Engineer: The target is a yippee-like protein from the fern family Pteridaceae, possibly a single domain of it: MEGPRIYSCSKCRSSIAFHDDIISKAFHGKKGRAYLFADVSGVDIGPKVDRPLLTGLHTVADIKCSNCHELLGWKYLKAYEVSQKYKEGKYILEKATIMKENW

The starting binder is a nanobody, numbered sequentially rather than by an antibody scheme: DVQLVESGGGLVQAGGSLRVSCAASGRTFNIVLSGWFRQAPGKEREFVAAITLITGKTYYADSVKGRFTISRDSAKNTVYLQMNSLKPEDTAVYYCAAAEEGDYVTPEDEDLYDYWGQGTQVTVSS

Folding the sequences together gives this model.
């Protein structure tokens, strides 16, 4: 209870996200389950790309750990399907790239 | 959670047609991908077809392209597989599968599907 529950980069343990910022645990990423977060920290945002995803066209950017440069997931910048706009400005972290810390 | 029930399987002569259905019930509003897989006796389960439920984009295995059509009825939470020009090689148990939220999911990868039906037998006689 004391101190926030956080997720860290599984490679270098740099702090990445708060548990309380999880929007959904039901996503799939490139390598398995992924979590949608409202906010993350300690990441570098890569170039914007337009990508035809299963839920329609999106503009996304890959995100990497600022400390060890491990690819962690992506940021949704724009969703072109109206039903998917709730993802804009939100982050996917691949479950395999993060670990629980201070739990 | 989500339950998938296939129906419409049966015995059909080569060259014939059959439509199988997959009805979804439960908490279905997070489902973004529905697919069909099949497994013949002694073989591994293989991808047949999939449809994205947001955009309606369809995907087919090469062995069924031009013969099978996947479609959906969103009001009934039901996905259909129309199978035309059936061959004995199409004989298998056909499984419906569904996946929740995801954007880098490869529709052919069965490990990415969260829910599976019990299967319906399709037998194509010569």
């Amino acid at each position: 209870m004391e101190g926030p529950r956080i997720y860290s980069c599984s490679k270098c343990r740099s702090s990445i996200a708060f548990h309380d910022d999880i929007i959904s645990k039901a996503f799939h990423g490139k390598k398995g389950r992924a979590y949608l977060f409202a906010d993350v920290s300690g990441v570098d945002i890569g170039p914007k790309v337009d990508r035809p995803l299963l839920t329609g066209l999106h503009t996304v950017a890959d995100i990497k750990c600022s400390n060890c440069h491990e690819l962690l997931g992506w940021k949704y910048l724009k969703a072109y399907e109206v039903s998917q706009k709730y993802k804009e400005g939100k982050y996917i972290l691949e479950k395999a790239t993060i670990m629980k810390e201070n739990w | 959670d989500v339950q998938l029930v296939e129906s419409g399987g049966g015995l059909v002569q080569a060259g014939g047609s059959l439509r199988v259905s997959c009805a979804a019930s439960g908490r279905t509003f997070n489902i973004v991908l529905s697919g069909w897989f099949r497994q013949a006796p002694g073989k591994e389960r293989e991808f047949v077809a999939a449809i994205t439920l947001i955009t309606g984009k369809t995907y087919y295995a090469d062995s069924v392209k031009g013969r099978f059509t996947i479609s959906r009825d969103s009001a009934k939470n039901t996905v259909y597989l129309q199978m035309n020009s059936l061959k004995p090689e199409d004989t298998a148990v056909y499984y419906c599968a569904a996946a929740e939220e995801g954007d880098y999911v490869t529709p052919e990868d069965e490990d990415l599907y969260d829910y599976w039906g019990q299967g319906t037998q399709v037998t194509v006689s010569s």

Where does it sit?

Analyst: Mainly on two target stretches, A26 to R33 and R51 to T55, with W74, Y76, E81 and K87 also involved. The binder's CDR3 loop supplies most contacts. All structures and changes in binding here are computed, not measured.

Engineer: Briefly, what do L33I and E101N do to binding?

Analyst: They improve it, by prediction. In CDR1, I33 rests against target L54, which leucine only grazed. In CDR3, N101 keeps the contact with target F27 and trades a hydrogen bond to S24 for bonds to Y86 and the backbones of A26 and H28. Either substitution could be responsible. This variant becomes the template, the design on which further changes are made.

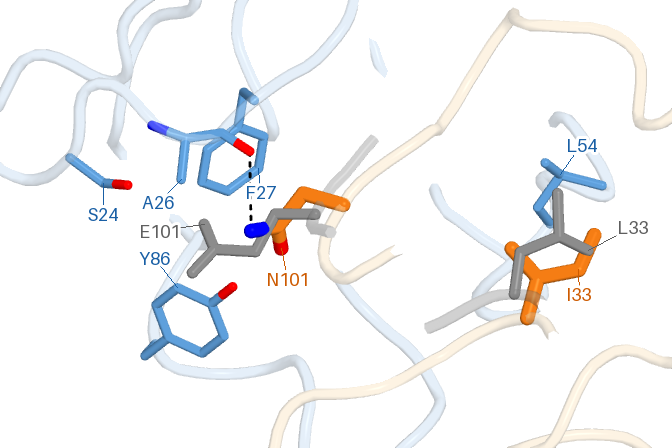
E101N and L33I near target A26, F27, L54 and Y86, with old side chains gray, new ones orange and target residues blue. Only one of the repeated predictions is pictured each time, with dashes for its possible hydrogen bonds; the text goes by what most predictions agree on, which may be fewer bonds.

Engineer: Would you expect I54V with D103N to destabilise the complex?

Analyst: Yes, severely: no reliable binding arrangement is predicted. In the template, CDR2's I54 touches target T55, E81 and Q84, while CDR3's D103 hydrogen-bonds to T55 and Y76 and forms a salt bridge with K87. Losing that negative charge may be the cost.

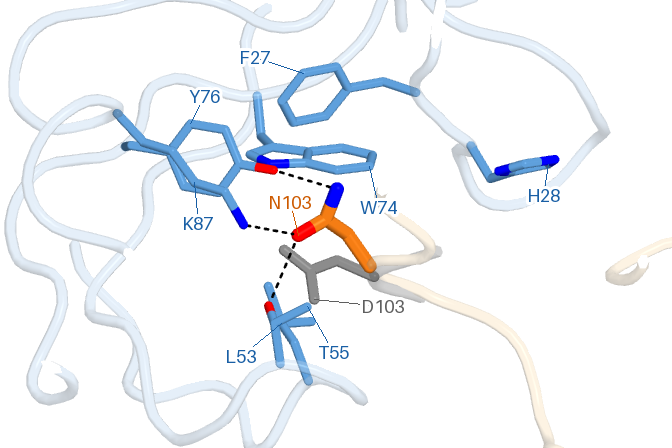
D103N among target T55, Y76 and K87.

Engineer: Evaluate V105L with L112W: better binder, worse or equivalent?

Analyst: A far better predicted binder, and the new template. Both CDR3 positions keep touching target H28. L105 reaches L54 in place of G29, and W112 extends along K30, K31 and G32. Binder D103 also gains a backbone hydrogen bond with target L54, though binder Y104 loses its bond to R51. The larger hydrophobic side chains plausibly cover the site more fully.

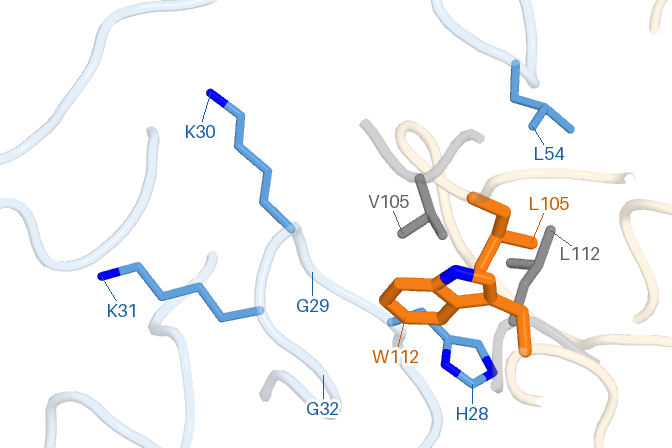
L112W and V105L beside target H28 to G32 and L54.

Engineer: How do V32Y and L105S affect binding?

Analyst: They are predicted to impair it greatly, leaving no credible pose. CDR1's V32 lay against target T55, and L105 against H28 and L54. Tyrosine may crowd the first spot, while serine may underfill the second.

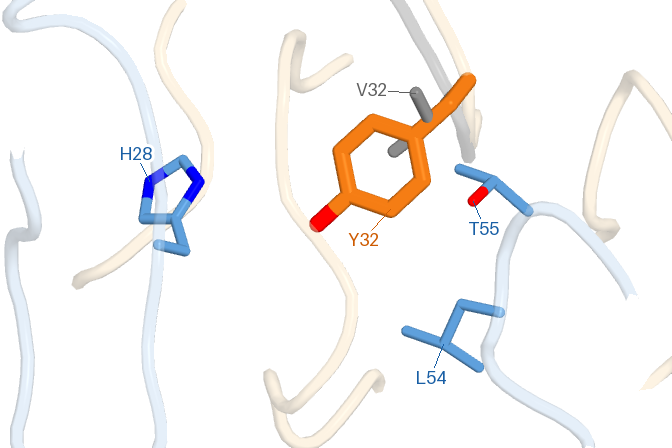
V32Y near target H28, L54 and T55.

Engineer: Would D103W destabilise the complex?

Analyst: Yes, the predicted loss is large. Aspartate's bonds to target T55, Y76 and K87 vanish, the binder shifts, and tryptophan lies against G29, K30, R51, V60 and W74. Bulk apparently cannot replace that polar network.

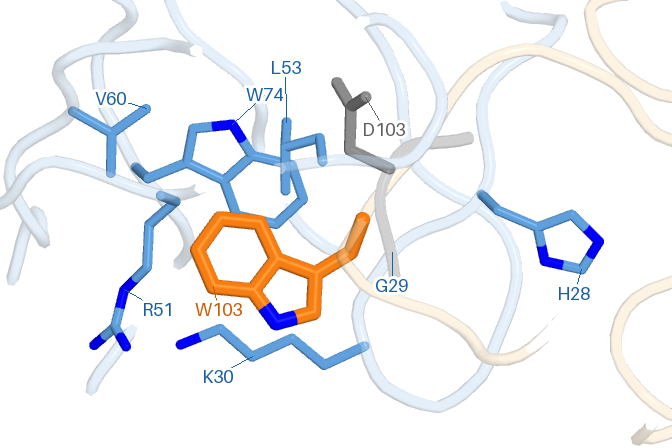
D103W with target K30, R51, V60 and W74.

Engineer: Is I54P with Y104L better, worse or equivalent?

Analyst: Far worse, with no dependable complex modelled. CDR3's Y104 lay among target K30, R51, L53 and W74, a surface that probably suits a flat ring. Proline might also distort CDR2 where I54 met target T55 and E81.

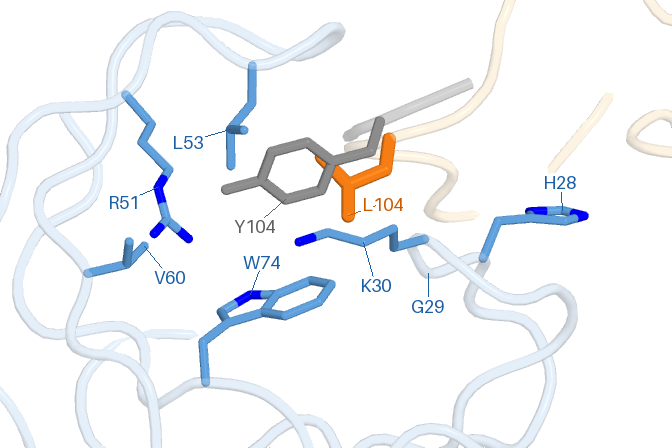
Y104L among target K30, R51, L53 and W74.

Engineer: Briefly, V32P plus Y104V and binding?

Analyst: Predicted binding falls sharply, and the binder's placement becomes uncertain. Valine probably cannot span tyrosine's contacts from target K30 to W74, and proline may bend CDR1 away from target T55.

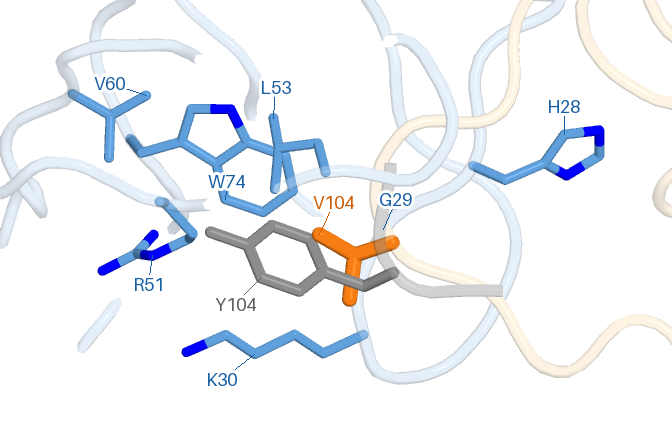
Y104V beside target K30, R51, L53 and W74.

Engineer: Should I54V with G102F weaken the complex?

Analyst: Yes, heavily, and the prediction settles on no pose. Valine trims the side chain facing target T55 and E81. CDR3's G102 only brushed target H28, L54 and T55, but phenylalanine may lack room there or upset the loop's shape.

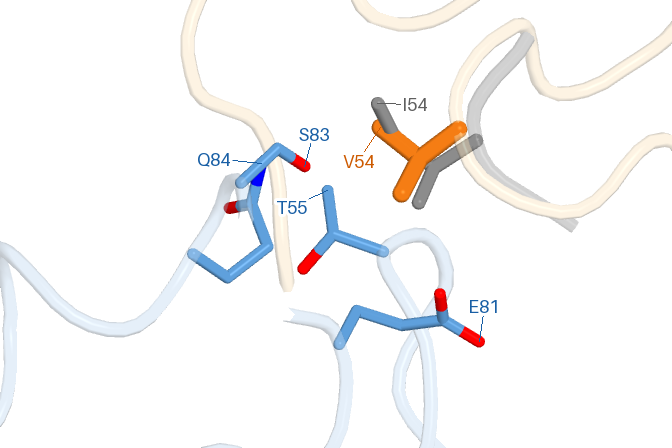
I54V near target T55, E81, S83 and Q84.

Engineer: How do you rate V32I with D114E?

Analyst: A much worse predicted binder. I32 adds target L54 to its T55 contact. In CDR3, E114 keeps the salt bridge to target R33 but loses aspartate's hydrogen bond to H28. Side-chain length may matter, though these modest changes hardly explain so large a drop.

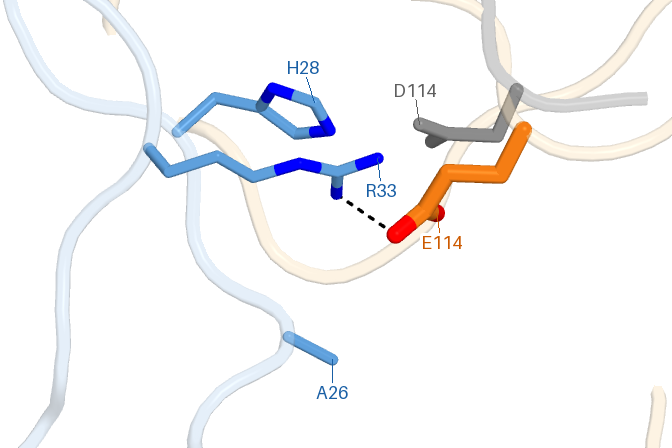
D114E beside target A26, H28 and R33.

Engineer: What do E100L and N101I do to binding?

Analyst: They strongly impair it in the prediction. CDR3's E100 gives up a salt bridge with target R33, and leucine merely skims A26 and H28. I101 retains the target F27 contact and H28 backbone bond but loses the bond to A26. Both polar groups seem useful.

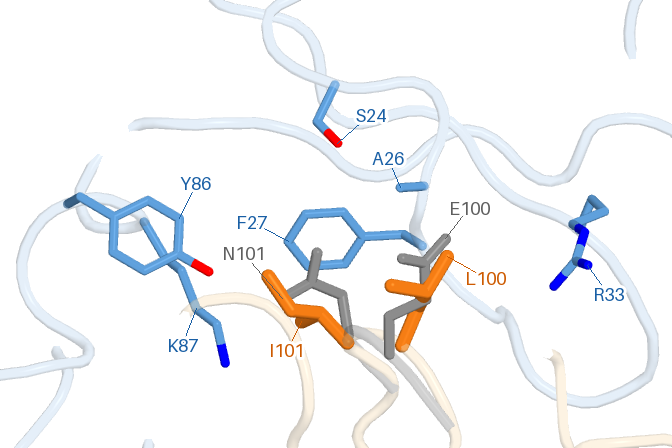
N101I and E100L near target A26, F27 and R33.

Engineer: Would you expect T52I with Y104Q to be destabilising?

Analyst: Yes, greatly, with no trustworthy pose predicted. CDR2's T52 touched target L54, where isoleucine may be too bulky. Glutamine lacks the ring that met target L53 and W74. Every Y104 replacement so far has come with another substitution, so its own share is unknown.

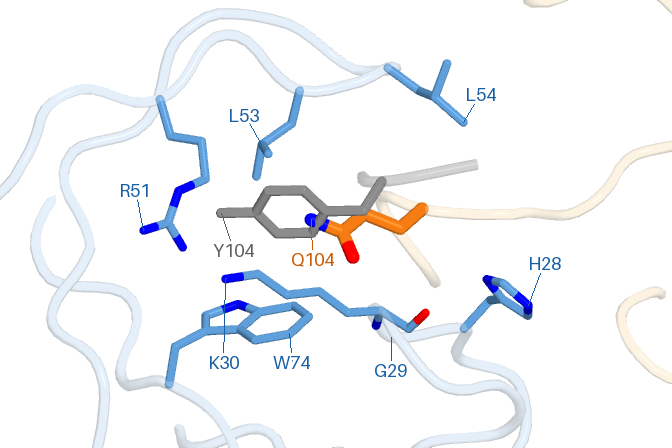
Y104Q among target K30, R51, L53 and W74.

Engineer: Evaluate I54N with D114N.

Analyst: Far worse by prediction, with no clear placement. N54 puts a polar group where isoleucine met target T55 and E81, and N114 removes the charge paired with target R33. Either could hurt.

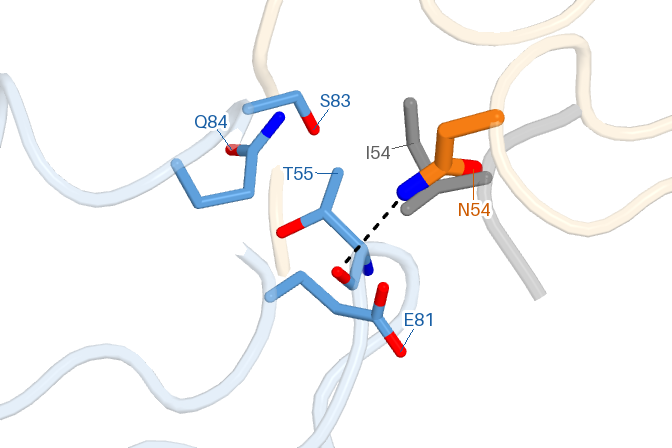
I54N near target T55, E81 and Q84.

Engineer: And binding with G102D and D103S?

Analyst: It is expected to be much weaker, and no convincing complex emerges. Serine lacks the charge and reach that tied D103 to target T55, Y76 and K87. Aspartate at 102 evidently does not compensate, and may strain the loop.

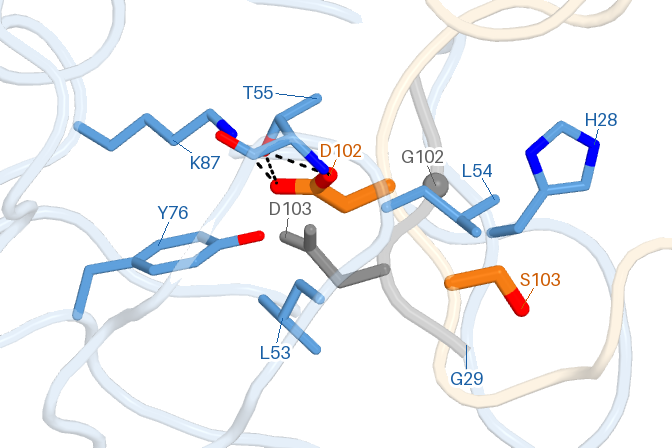
D103S and G102D with target H28, T55, Y76 and K87.

Engineer: Would I33K with L105S destabilise the complex?

Analyst: Yes, the modelled loss is large. Both positions now only graze target L54, and S105 leaves H28. Binder D103 and W112 also lose hydrogen bonds, to target T55 and H28 respectively. Target L54 seems to need nonpolar neighbours.

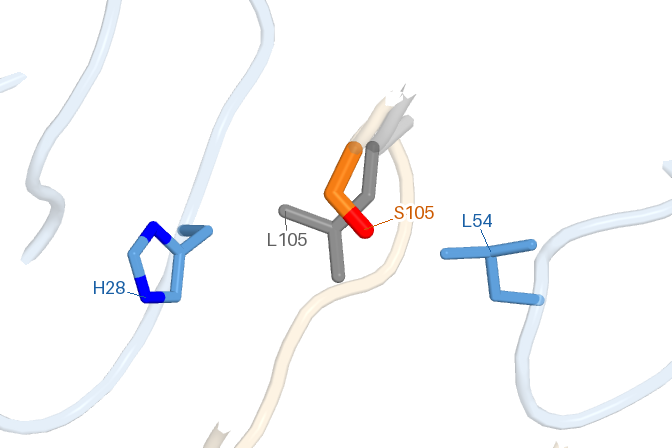
L105S beside target H28 and L54.

Engineer: I54V alone: better, worse or equivalent?

Analyst: A better predicted binder, which becomes the template. Valine keeps target T55 and E81 and adds Q84. Binder N30 and E100 now touch target A26, and N101 gains a backbone bond with it. The smaller side chain may let the loops seat better. This points to D103N and G102F as the trouble in the earlier I54V pairs.

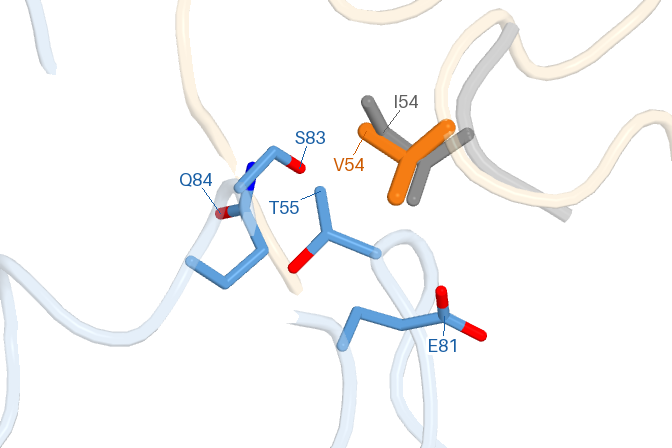
I54V with target T55, E81, S83 and Q84.

Engineer: Briefly, D114W and binding?

Analyst: Predicted binding drops steeply. Tryptophan touches target A26, H28 and R33 but forfeits the H28 hydrogen bond and R33 salt bridge. Binder E100 loses its bridge to R33 too, suggesting that charge pairing matters more here than surface coverage.

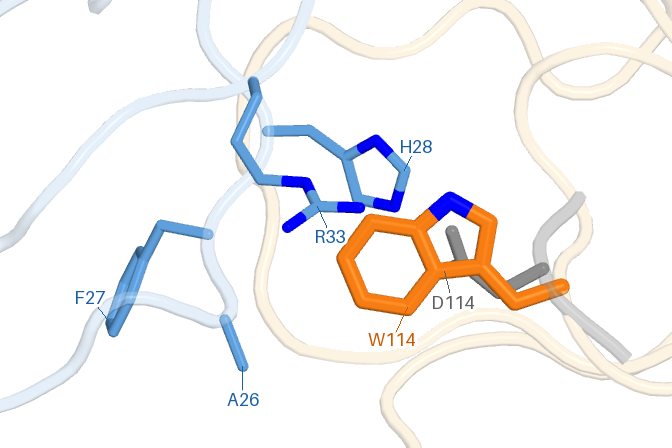
D114W near target A26, H28 and R33.

Engineer: Would you expect N30Y with G102A to weaken the complex?

Analyst: Yes, by a wide predicted margin. In CDR1, residue 30 moves from target A26 to Y86, while A102 presses on target H28, which glycine only brushed. Binder E100 loses its R33 bridge, and N101 and D103 lose bonds to the target backbone. Even a methyl group may displace CDR3, though N30Y could equally be responsible.

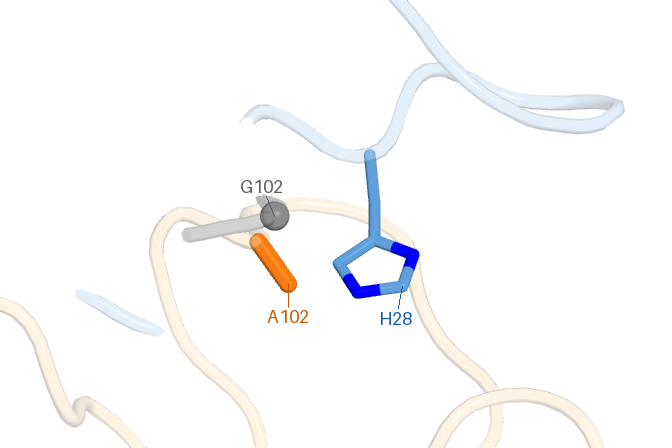
G102A beside target H28.

Engineer: Which design is best overall?

Analyst: The one carrying L33I, I54V, E101N, V105L and L112W, predicted to bind far better than the start, with a confidently modelled interface: DVQLVESGGGLVQAGGSLRVSCAASGRTFNIVISGWFRQAPGKEREFVAAITLVTGKTYYADSVKGRFTISRDSAKNTVYLQMNSLKPEDTAVYYCAAAENGDYLTPEDEDWYDYWGQGTQVTVSS

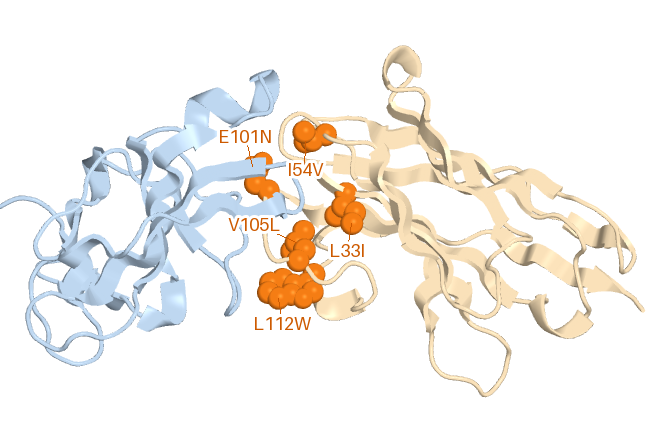
The final complex, with the target pale blue, the binder pale orange and side chains that differ from the start as orange spheres.

Engineer: What does this target want from a binder?

Analyst: The predictions favor a CDR3 with well-placed polar groups: D103 for target T55, Y76 and K87, N101 along the backbone of A26 to H28, and E100 and D114 beside R33. Around these they favor hydrophobic packing, with I33 and L105 on target L54, W112 on H28, and a compact V54 near T55 and E81.

They also lean toward keeping binder V32, G102 and the Y104 ring, although that evidence comes only from paired substitutions. They disfavor polar replacements at binder 33 and 105 and, most directly, trading the aspartate at 103 or 114 for a bulky aromatic.